# Shaping an antibody interface against an MmcQ/YjbR family protein

The target is an MmcQ/YjbR family DNA-binding protein from Bacillales: MEDILKEYCKSLLGATYDFQVDWNADRFHVGGKIFAMLSSNQNSQKYITLKCDPVESEELQEVYKGSIIPGYHMNKTHWITVYYESDLSVEFIQKLIGCSYELIFGKLTKRMQNNIRKMGEL

The starting antibody Fv, with heavy (HC) and light (LC) chains each numbered sequentially, is: VH: EVQLVESGGGLVQPGRSLRLSCTTSGFTFNDYFISWFRQAPGKGLEWVGFIRNKANGGTAEYAAFVKGRFTISRDDSRSIAYLQMTSLKPEDTAVYYCSRLSPGENYFDYWGQGTLVTVSS VL: DILMTQTPLSLSVTPGQPASISCKSSQSVDPRRPLNLLYWYLQKPGQSPQLLIYEISNRYSGVPERFSGSGSGTDFTLKIRRVEAEDVGVYYCMQLRKLRATFGQGTKVEIK

The predicted pose of the binder on its target:
Amino acid sequence: MEDILKEYCKSLLGATYDFQVDWNADRFHVGGKIFAMLSSNQNSQKYITLKCDPVESEELQEVYKGSIIPGYHMNKTHWITVYYESDLSVEFIQKLIGCSYELIFGKLTKRMQNNIRKMGEL
Amino acid sequence: EVQLVESGGGLVQPGRSLRLSCTTSGFTFNDYFISWFRQAPGKGLEWVGFIRNKANGGTAEYAAFVKGRFTISRDDSRSIAYLQMTSLKPEDTAVYYCSRLSPGENYFDYWGQGTLVTVSS
Amino acid sequence: DILMTQTPLSLSVTPGQPASISCKSSQSVDPRRPLNLLYWYLQKPGQSPQLLIYEISNRYSGVPERFSGSGSGTDFTLKIRRVEAEDVGVYYCMQLRKLRATFGQGTKVEIK
């Protein structure tokens, strides 16, 4: 599943990738801002951390107890951590990735948004 | 072949208890939430409650009308879900269905045939 | 709880003619929200409910193309382009916010 999620993150318009050595984390950015981070916890459980609307974040954590928790190393109100080696479908996690991307994209300056949209026209 | 089969329905007096079973096969039971629905004779569908799988906490939630009278449980080793109904009322008379839900796909695709519960003096 | 209101409650259709069923929710449905989804079910006479449409407009596996779902906000529609005899039954809309399902009252579809 990890490779599928990474390829999905890379496929989003204007997405860039780096690896953060200190966090042992694969990070994906749009307009220089993180929208997804993949790593493992101290127990080697693999996760993806994503931006989420605060209301959605609370509802997701309530419904998917044990699989979705407050975001690691991020604002706990606006970020969730998803353990993707679980019974959650890849399609559902891709929807969450898409939502994170859109939230981050929407906070970019209009100039940056327009520059990224021009990438899709080419 | 995915199957869910409800059982344990019958005629019961008001105030009594009844346990329904949802026996499943043809899929990995432990990967699914199990939901109970009911349909009063000649009426529409009504959600009763669901139980999460263990990976998502193993807890149950109920519709408001339940008011603590029903308990949903699951036996993962046997692939069976249960609806324990207590303090039964005539308005609980219905066909009871179970269905499965895959976490994250969020739809009820397979349903059992239903079992009739009649609460009457 | 989220209230779902269907209209009409009964519909009599000549075979081969279109049918349209409306569903209104008491709270907005956003198809990008993973827990606030809208669905359509058919219950044929003497049968259990069967899934037709998930996430407002996606046909479930094996559902004929004559069925389509649409809508946004609080207003949703199921359309049957050409009603066939096998389409007889009661149609329900359902919402699934927090996996706490609520159904519309049902629309009985009959053939004239």
């Amino acid at each position: 599943m990890e490779d599928i999620l990474k390829e999905y993150c890379k496929s989003l318009l204007g997405a860039t990738y780096d690896f953060q050595v200190d966090w042992n984390a694969d990070r994906f950015h749009v307009g220089g801002k993180i929208f997804a981070m993949l790593s493992s916890n101290q127990n080697s459980q693999k996760y993806i951390t994503l931006k989420c609307d605060p209301v959605e974040s609370e509802e997701l954590q309530e419904v998917y107890k044990g699989s979705i928790i407050p975001g690691y190393h991020m604002n706990k109100t606006h970020w969730i951590t998803v353990y993707y080696e679980s019974d959650l479908s890849v399609e559902f996690i891709q929807k969450l990735i898409g939502c994170s991307y859109e939230l981050i994209f929407g906070k970019l300056t209009k100039r940056m948004q327009n520059n990224i949209r021009k990438m899709g026209e080419l | 072949e995915v199957q869910l089969v409800e059982s344990g329905g019958g005629l019961v007096q008001p105030g009594r208890s009844l346990r329904l079973s949802c026996t499943t096969s043809g899929f990995t039971f432990n990967d699914y939430f199990i939901s109970w629905f009911r349909q009063a004779p000649g009426k529409g569908l009504e959600w009763v409650g669901f139980i999460r799988n263990k990976a998502n906490g193993g807890t149950a939630e109920y519709a408001a009308f339940v008011k603590g009278r029903f308990t949903i449980s699951r036996d993962d080793s046997r692939s069976i879900a249960y609806l324990q109904m207590t303090s039964l009322k005539p308005e609980d008379t219905a066909v009871y269905y179970c269905s499965r839900l895959s976490p994250g796909e969020n739809y009820f695709d397979y349903w059992g045939q239903g079992t009739l519960v009649t609460v009457s003096s | 709880d989220i209230l779902m209101t269907q209209t009409p409650l009964s519909l009599s259709v000549t075979p081969g003619q279109p049918a349209s069923i409306s569903c209104k929710s008491s709270q907005s449905v956003d198809p990008r929200r993973p827990l606030n989804l809208l669905y359509w079910y058919l219950q044929k006479p003497g049968q259990s409910p069967q899934l037709l449409i998930y996430e407002i407009s996606n046909r479930y596996s094996g559902v004929p193309e004559r069925f389509s779902g649409s809508g946004s906000g609080t207003d949703f529609t199921l359309k049957i382009r050409r009603v066939e005899a096998e389409d007889v039954g009661v149609y329900y809309c359902m919402q699934l916010r927090k996996l706490r399902a609520t159904f519309g009252q049902g629309t009985k579809v009959e053939i004239k």

All structures and binding changes described here are computational predictions, not experimental observations.

## The light-chain loops and the target helices

The first design combines LC P34A and L35F and is predicted to improve binding greatly. LC Ala34 packs against target Leu96 and Cys99, while LC Phe35 covers target Leu60 and Phe92, formerly the proline's partners, plus Lys95 and Leu96. Both backbones now hydrogen-bond to target Glu56, which loses its salt bridge to LC Arg33. Removing proline frees a backbone amide and an aromatic ring suits a hydrophobic patch, so either change may contribute. This design becomes the current lead.

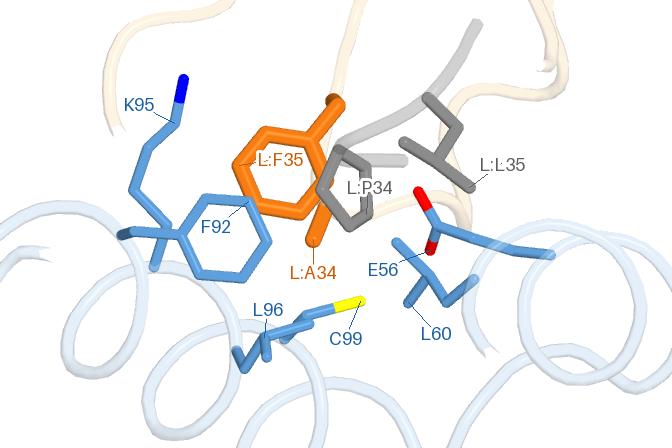
LC P34A and L35F near target Glu56, Leu60, Phe92 and Leu96, with the old binder overlaid on the new pose (old side chains gray, new orange, target residues blue). Each close-up shows one of several predicted models, with close polar atoms joined by dashes; the description keeps to bonds found in a majority of the models.

## Charged contacts around the helices

HC R52E with LC R33E gives a large predicted loss and is discarded. In the current lead, HC Arg52 hydrogen-bonds to the backbone of target Glu62 and Val63, and LC Arg33 pairs with target Glu59. The variant cannot be placed reliably, plausibly because this acidic surface repels the new glutamates.

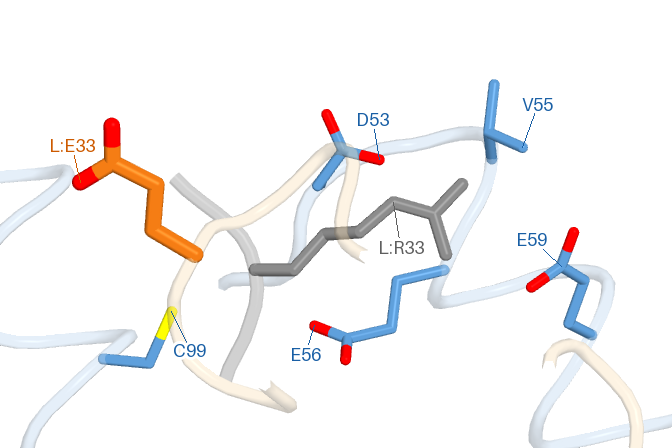
LC R33E, overlaid on the earlier pose, near target Asp53, Glu56 and Glu59.

Pairing HC R52E with LC R97M is also expected to reduce affinity sharply. Methionine cannot reproduce the salt bridge from LC Arg97 to target Glu59, and again no dependable binding arrangement emerges.

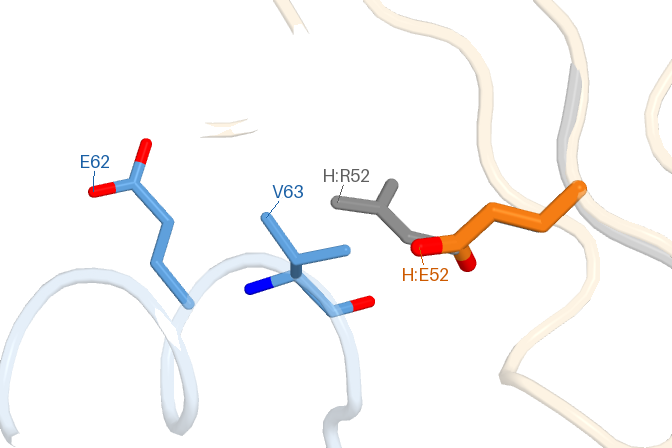
HC R52E, overlaid on the earlier pose, beside target Glu62 and Val63.

HC R52Q with LC E55T is predicted to impair binding severely. Glutamine preserves the arginine's hydrogen bonds, but threonine gives up the salt bridge from LC Glu55 to target Lys95, and light-chain packing against target Cys99 and Leu103 disappears. These losses may outweigh new heavy-chain contacts with target Tyr64 and Lys65.

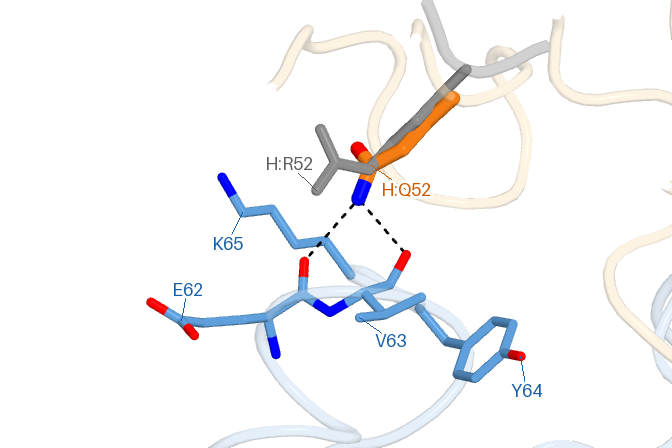
HC R52Q beside target Glu62, Val63, Tyr64 and Lys65.

## The Asp87 loop and the hydrophobic patch

HC A55R and G104Y together leave predicted binding essentially unchanged, and neither is retained. HC Arg55 forms a salt bridge with target Asp87, which alanine only grazed. HC Tyr104 trades glycine's backbone hydrogen bond to target Ser89 for packing against Tyr64, Asp87 and Leu88, so gains and costs may cancel.

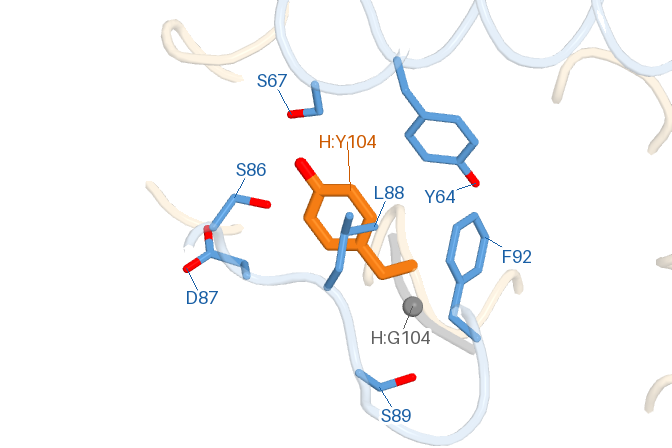
HC G104Y among target Tyr64, Asp87, Leu88 and Ser89.

LC A34Q with K98N brings a large predicted loss. No reliable complex is obtained, but glutamine may crowd alanine's place against target Leu96 and Cys99, while asparagine lacks the charge that pairs LC Lys98 with target Glu62.

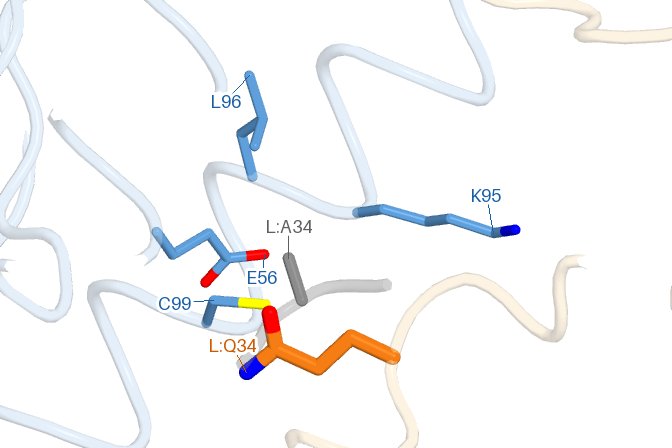
LC A34Q near target Glu56, Lys95, Leu96 and Cys99.

Combining HC G104I and LC F35R is expected to reduce affinity greatly. The binding geometry is uncertain. Arginine would put a charge where phenylalanine meets target Leu60, Phe92 and Leu96, and isoleucine might strain the backbone that bonds to target Ser89.

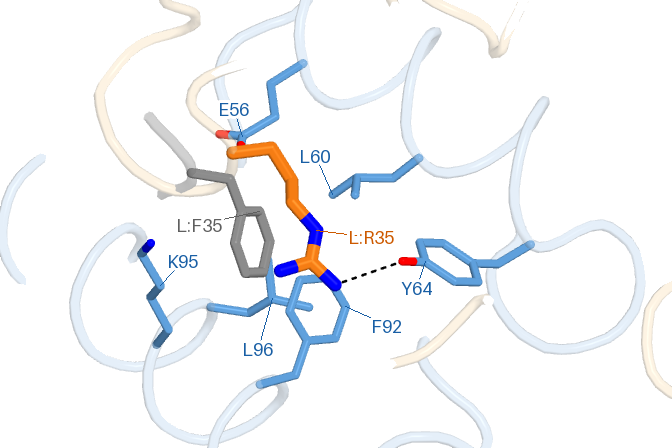
LC F35R among target Leu60, Phe92, Lys95 and Leu96.

For HC N53F with LC R97N, the predicted loss is again large, and the current lead stands. Although the variant has no trustworthy placement, phenylalanine cannot supply asparagine's hydrogen bond to target Asp87, and the light chain forfeits a salt bridge to target Glu59.

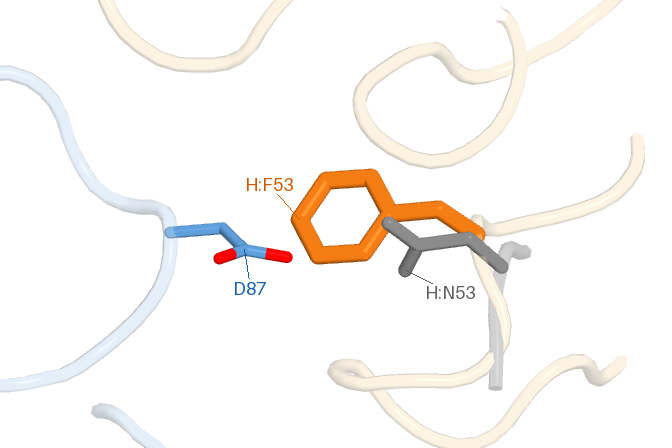
HC N53F beside target Asp87.

## The heavy-chain loops around Tyr64 and Ser89 of the target

A design carrying HC N56R, HC Y107R and LC L38F is expected to enhance affinity and becomes the current lead. Where HC Asn56 offered a hydrogen bond to target Asp87, arginine forms a salt bridge, packs against target Tyr64, and hydrogen-bonds to its backbone and to target Ser67. The other changed positions make no stable target contact before or after. HC Arg56 is therefore the likeliest contributor, though its effect is not isolated.

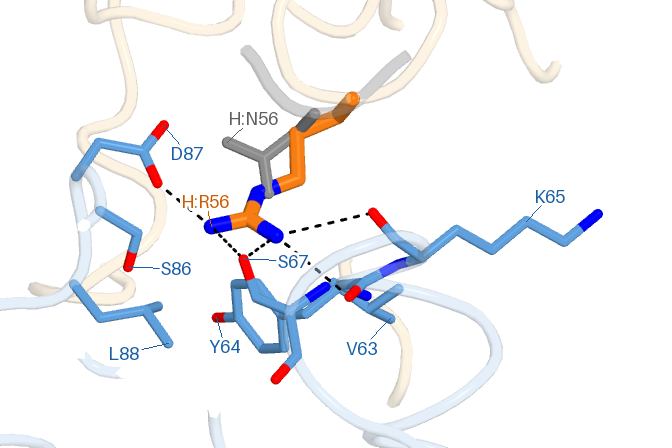
HC N56R among target Tyr64, Lys65, Ser67 and Asp87.

Adding HC G57E and E105R yields a further predicted gain, and both enter the current lead. HC Arg105 rests against target Ser89, whereas the former glutamate had no lasting partner; HC position 57 has none in either form. The charge reversal may suit this acidic region, although the contacts explain little of the gain.

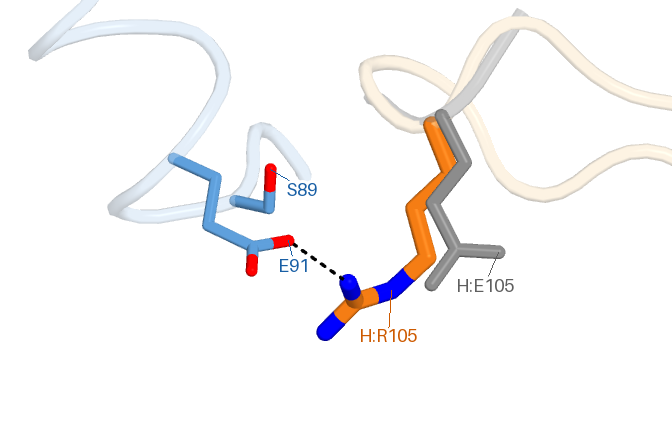
HC E105R near target Ser89 and Glu91.

With HC F33W and R52V, predicted binding stays about level, and the pair is not kept. Valine loses the hydrogen bonds to the backbone of target Glu62 and Val63, while tryptophan packs against Val63, which phenylalanine only brushed. HC Arg52 thus appears replaceable, perhaps because the larger ring compensates.

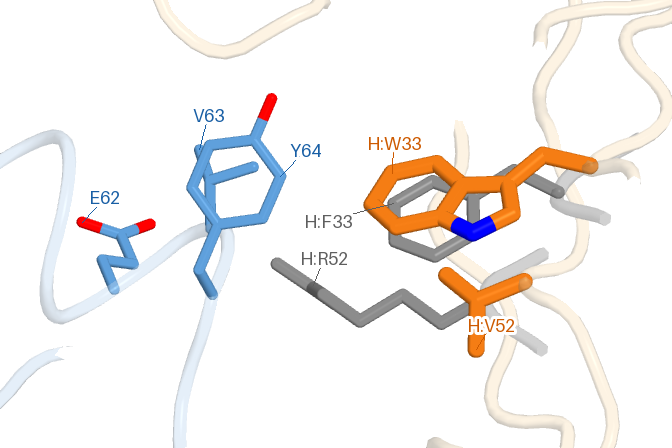
HC F33W and R52V beside target Glu62, Val63 and Tyr64.

## The acidic helix face

LC R97L with L99D is predicted to impair binding strongly. The first change removes a salt bridge to target Glu59; the second loosens packing against target Val63 and brings a carboxylate to a nonpolar spot. Heavy-chain contacts with target Glu62, Val63 and Ser89 also vanish, suggesting a wider disturbance.

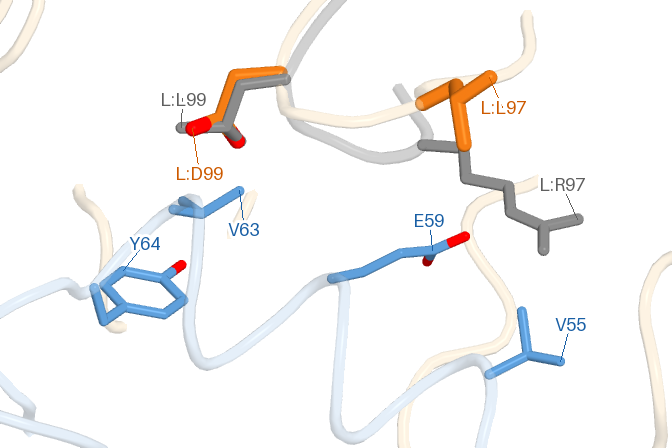
LC R97L and L99D near target Glu59 and Val63.

LC R32Y and R33K produce a predicted loss. Tyrosine only skims target Leu103, against which LC Arg32 packed. LC Lys33 still lies against target Glu56 but lacks the salt bridge to Glu59, suggesting that arginine's reach and shape matter beyond its charge.

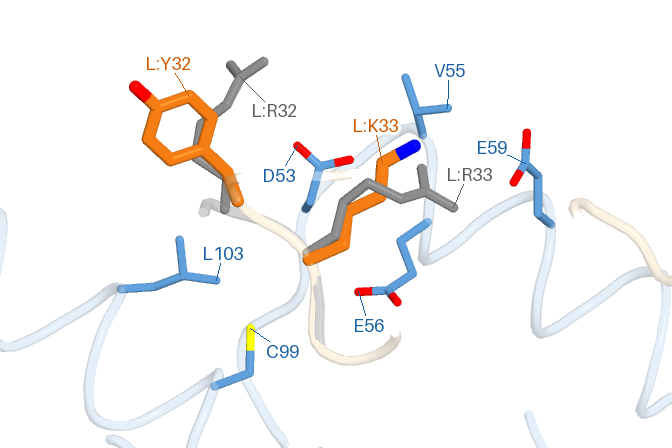
LC R32Y and R33K near target Asp53, Glu56, Glu59 and Leu103.

When LC R33K accompanies HC G104N instead, affinity is expected to fall steeply. Lysine again misses target Glu59. HC Asn104 bonds to the backbone of target Asp87 and adds packing nearby, but target Ser89 loses both glycine's hydrogen bond and its contact with HC Arg105, a seemingly poor exchange.

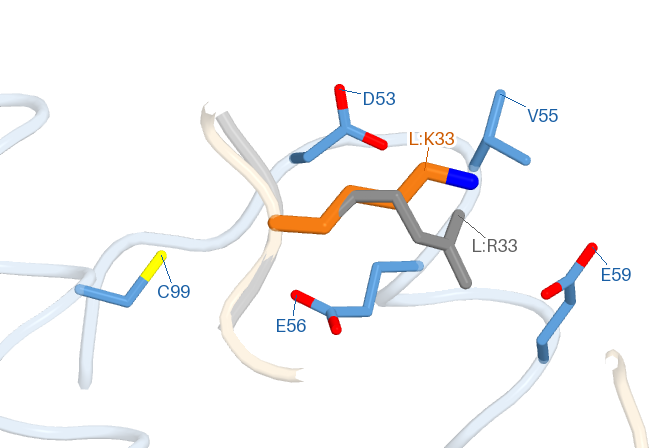
LC R33K beside target Asp53, Glu56 and Glu59.

## The target loops and the adjoining helix

Together, HC N53H, A55N and P103F are expected to reduce affinity. Histidine keeps the hydrogen bond to target Asp87, HC Asn55 remains peripheral, and phenylalanine extends proline's packing to target Leu88. Apart from a lost hydrogen bond between HC Arg52 and target Glu62, the contacts offer no clear explanation.

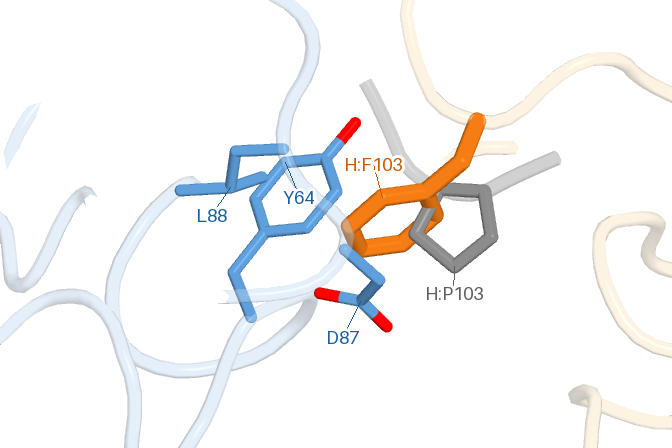
HC P103F against target Tyr64, Asp87 and Leu88.

HC R56N combined with LC A34V leads to a large predicted loss. Asparagine retains contact with target Tyr64 and Ser67 but surrenders the Asp87 salt bridge. LC positions 34 and 35 both lose their backbone hydrogen bonds to target Glu56, possibly because the branched valine displaces the loop.

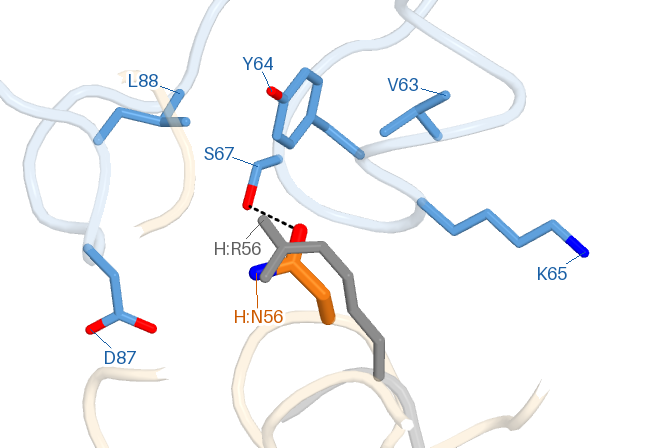
HC R56N among target Tyr64, Lys65, Ser67 and Asp87.

HC R105Y with LC R32I and F35Y is predicted to impair binding greatly. HC Tyr105 still meets target Ser89, but LC Ile32 loses target Leu103, and LC Tyr35 keeps only target Phe92 among phenylalanine's partners. The added hydroxyl may fit the hydrophobic patch poorly, though the three effects cannot be separated.

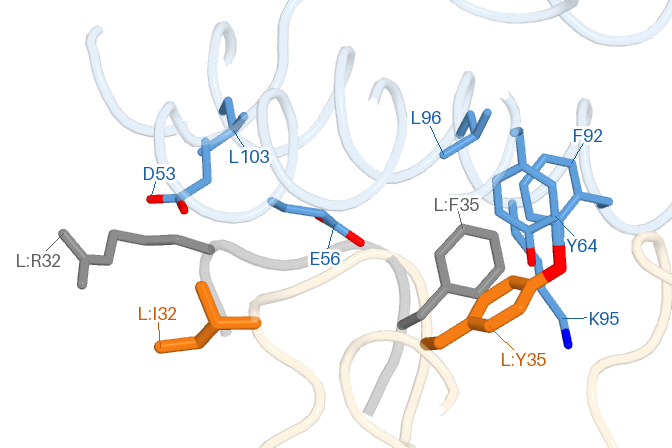
LC R32I and F35Y near target Glu56, Phe92, Leu96 and Leu103.

## The interface as a whole

The best design carries LC P34A, L35F and L38F with HC N56R, G57E, E105R and Y107R. Its interface is modelled with confidence, and it is predicted to bind far better than the starting antibody.

Its sequence is: VH: EVQLVESGGGLVQPGRSLRLSCTTSGFTFNDYFISWFRQAPGKGLEWVGFIRNKAREGTAEYAAFVKGRFTISRDDSRSIAYLQMTSLKPEDTAVYYCSRLSPGRNRFDYWGQGTLVTVSS VL: DILMTQTPLSLSVTPGQPASISCKSSQSVDPRRAFNLFYWYLQKPGQSPQLLIYEISNRYSGVPERFSGSGSGTDFTLKIRRVEAEDVGVYYCMQLRKLRATFGQGTKVEIK

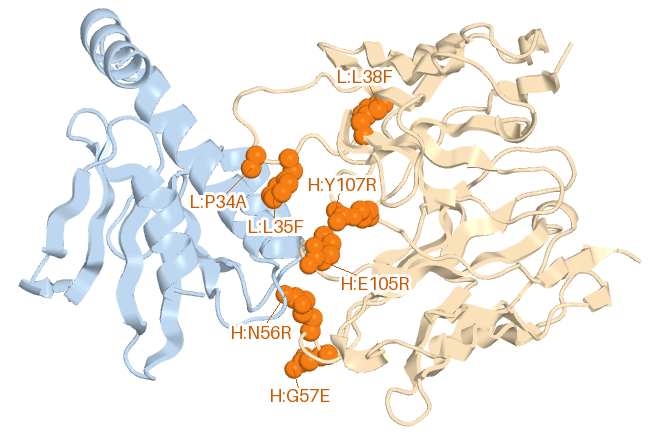
The final complex, with the target pale blue, the binder pale orange and side chains that differ from the start as orange spheres.

Because every design combines changes, preferences at single positions remain inferences. On the target's hydrophobic patch around Leu60, Phe92 and Leu96, the predictions favor small LC Ala34 beside nonpolar, aromatic LC Phe35, with both backbones bonded to target Glu56. Along the acidic helix they favor LC Arg33 and Arg97 facing target Glu59, LC Lys98 facing target Glu62, and nonpolar LC Leu99 on target Val63. Charge matching is local, since target Lys95 pairs with acidic LC Glu55.

Around target Asp87 and Ser89, the predictions favor the long, positive HC Arg56 and Arg105, alongside hydrogen bonds from HC Asn53 and the HC Gly104 backbone. They disfavor new acidic side chains facing the acidic helix, larger residues at LC position 34, polar groups at LC position 35, and the loss of salt bridges to target Glu59.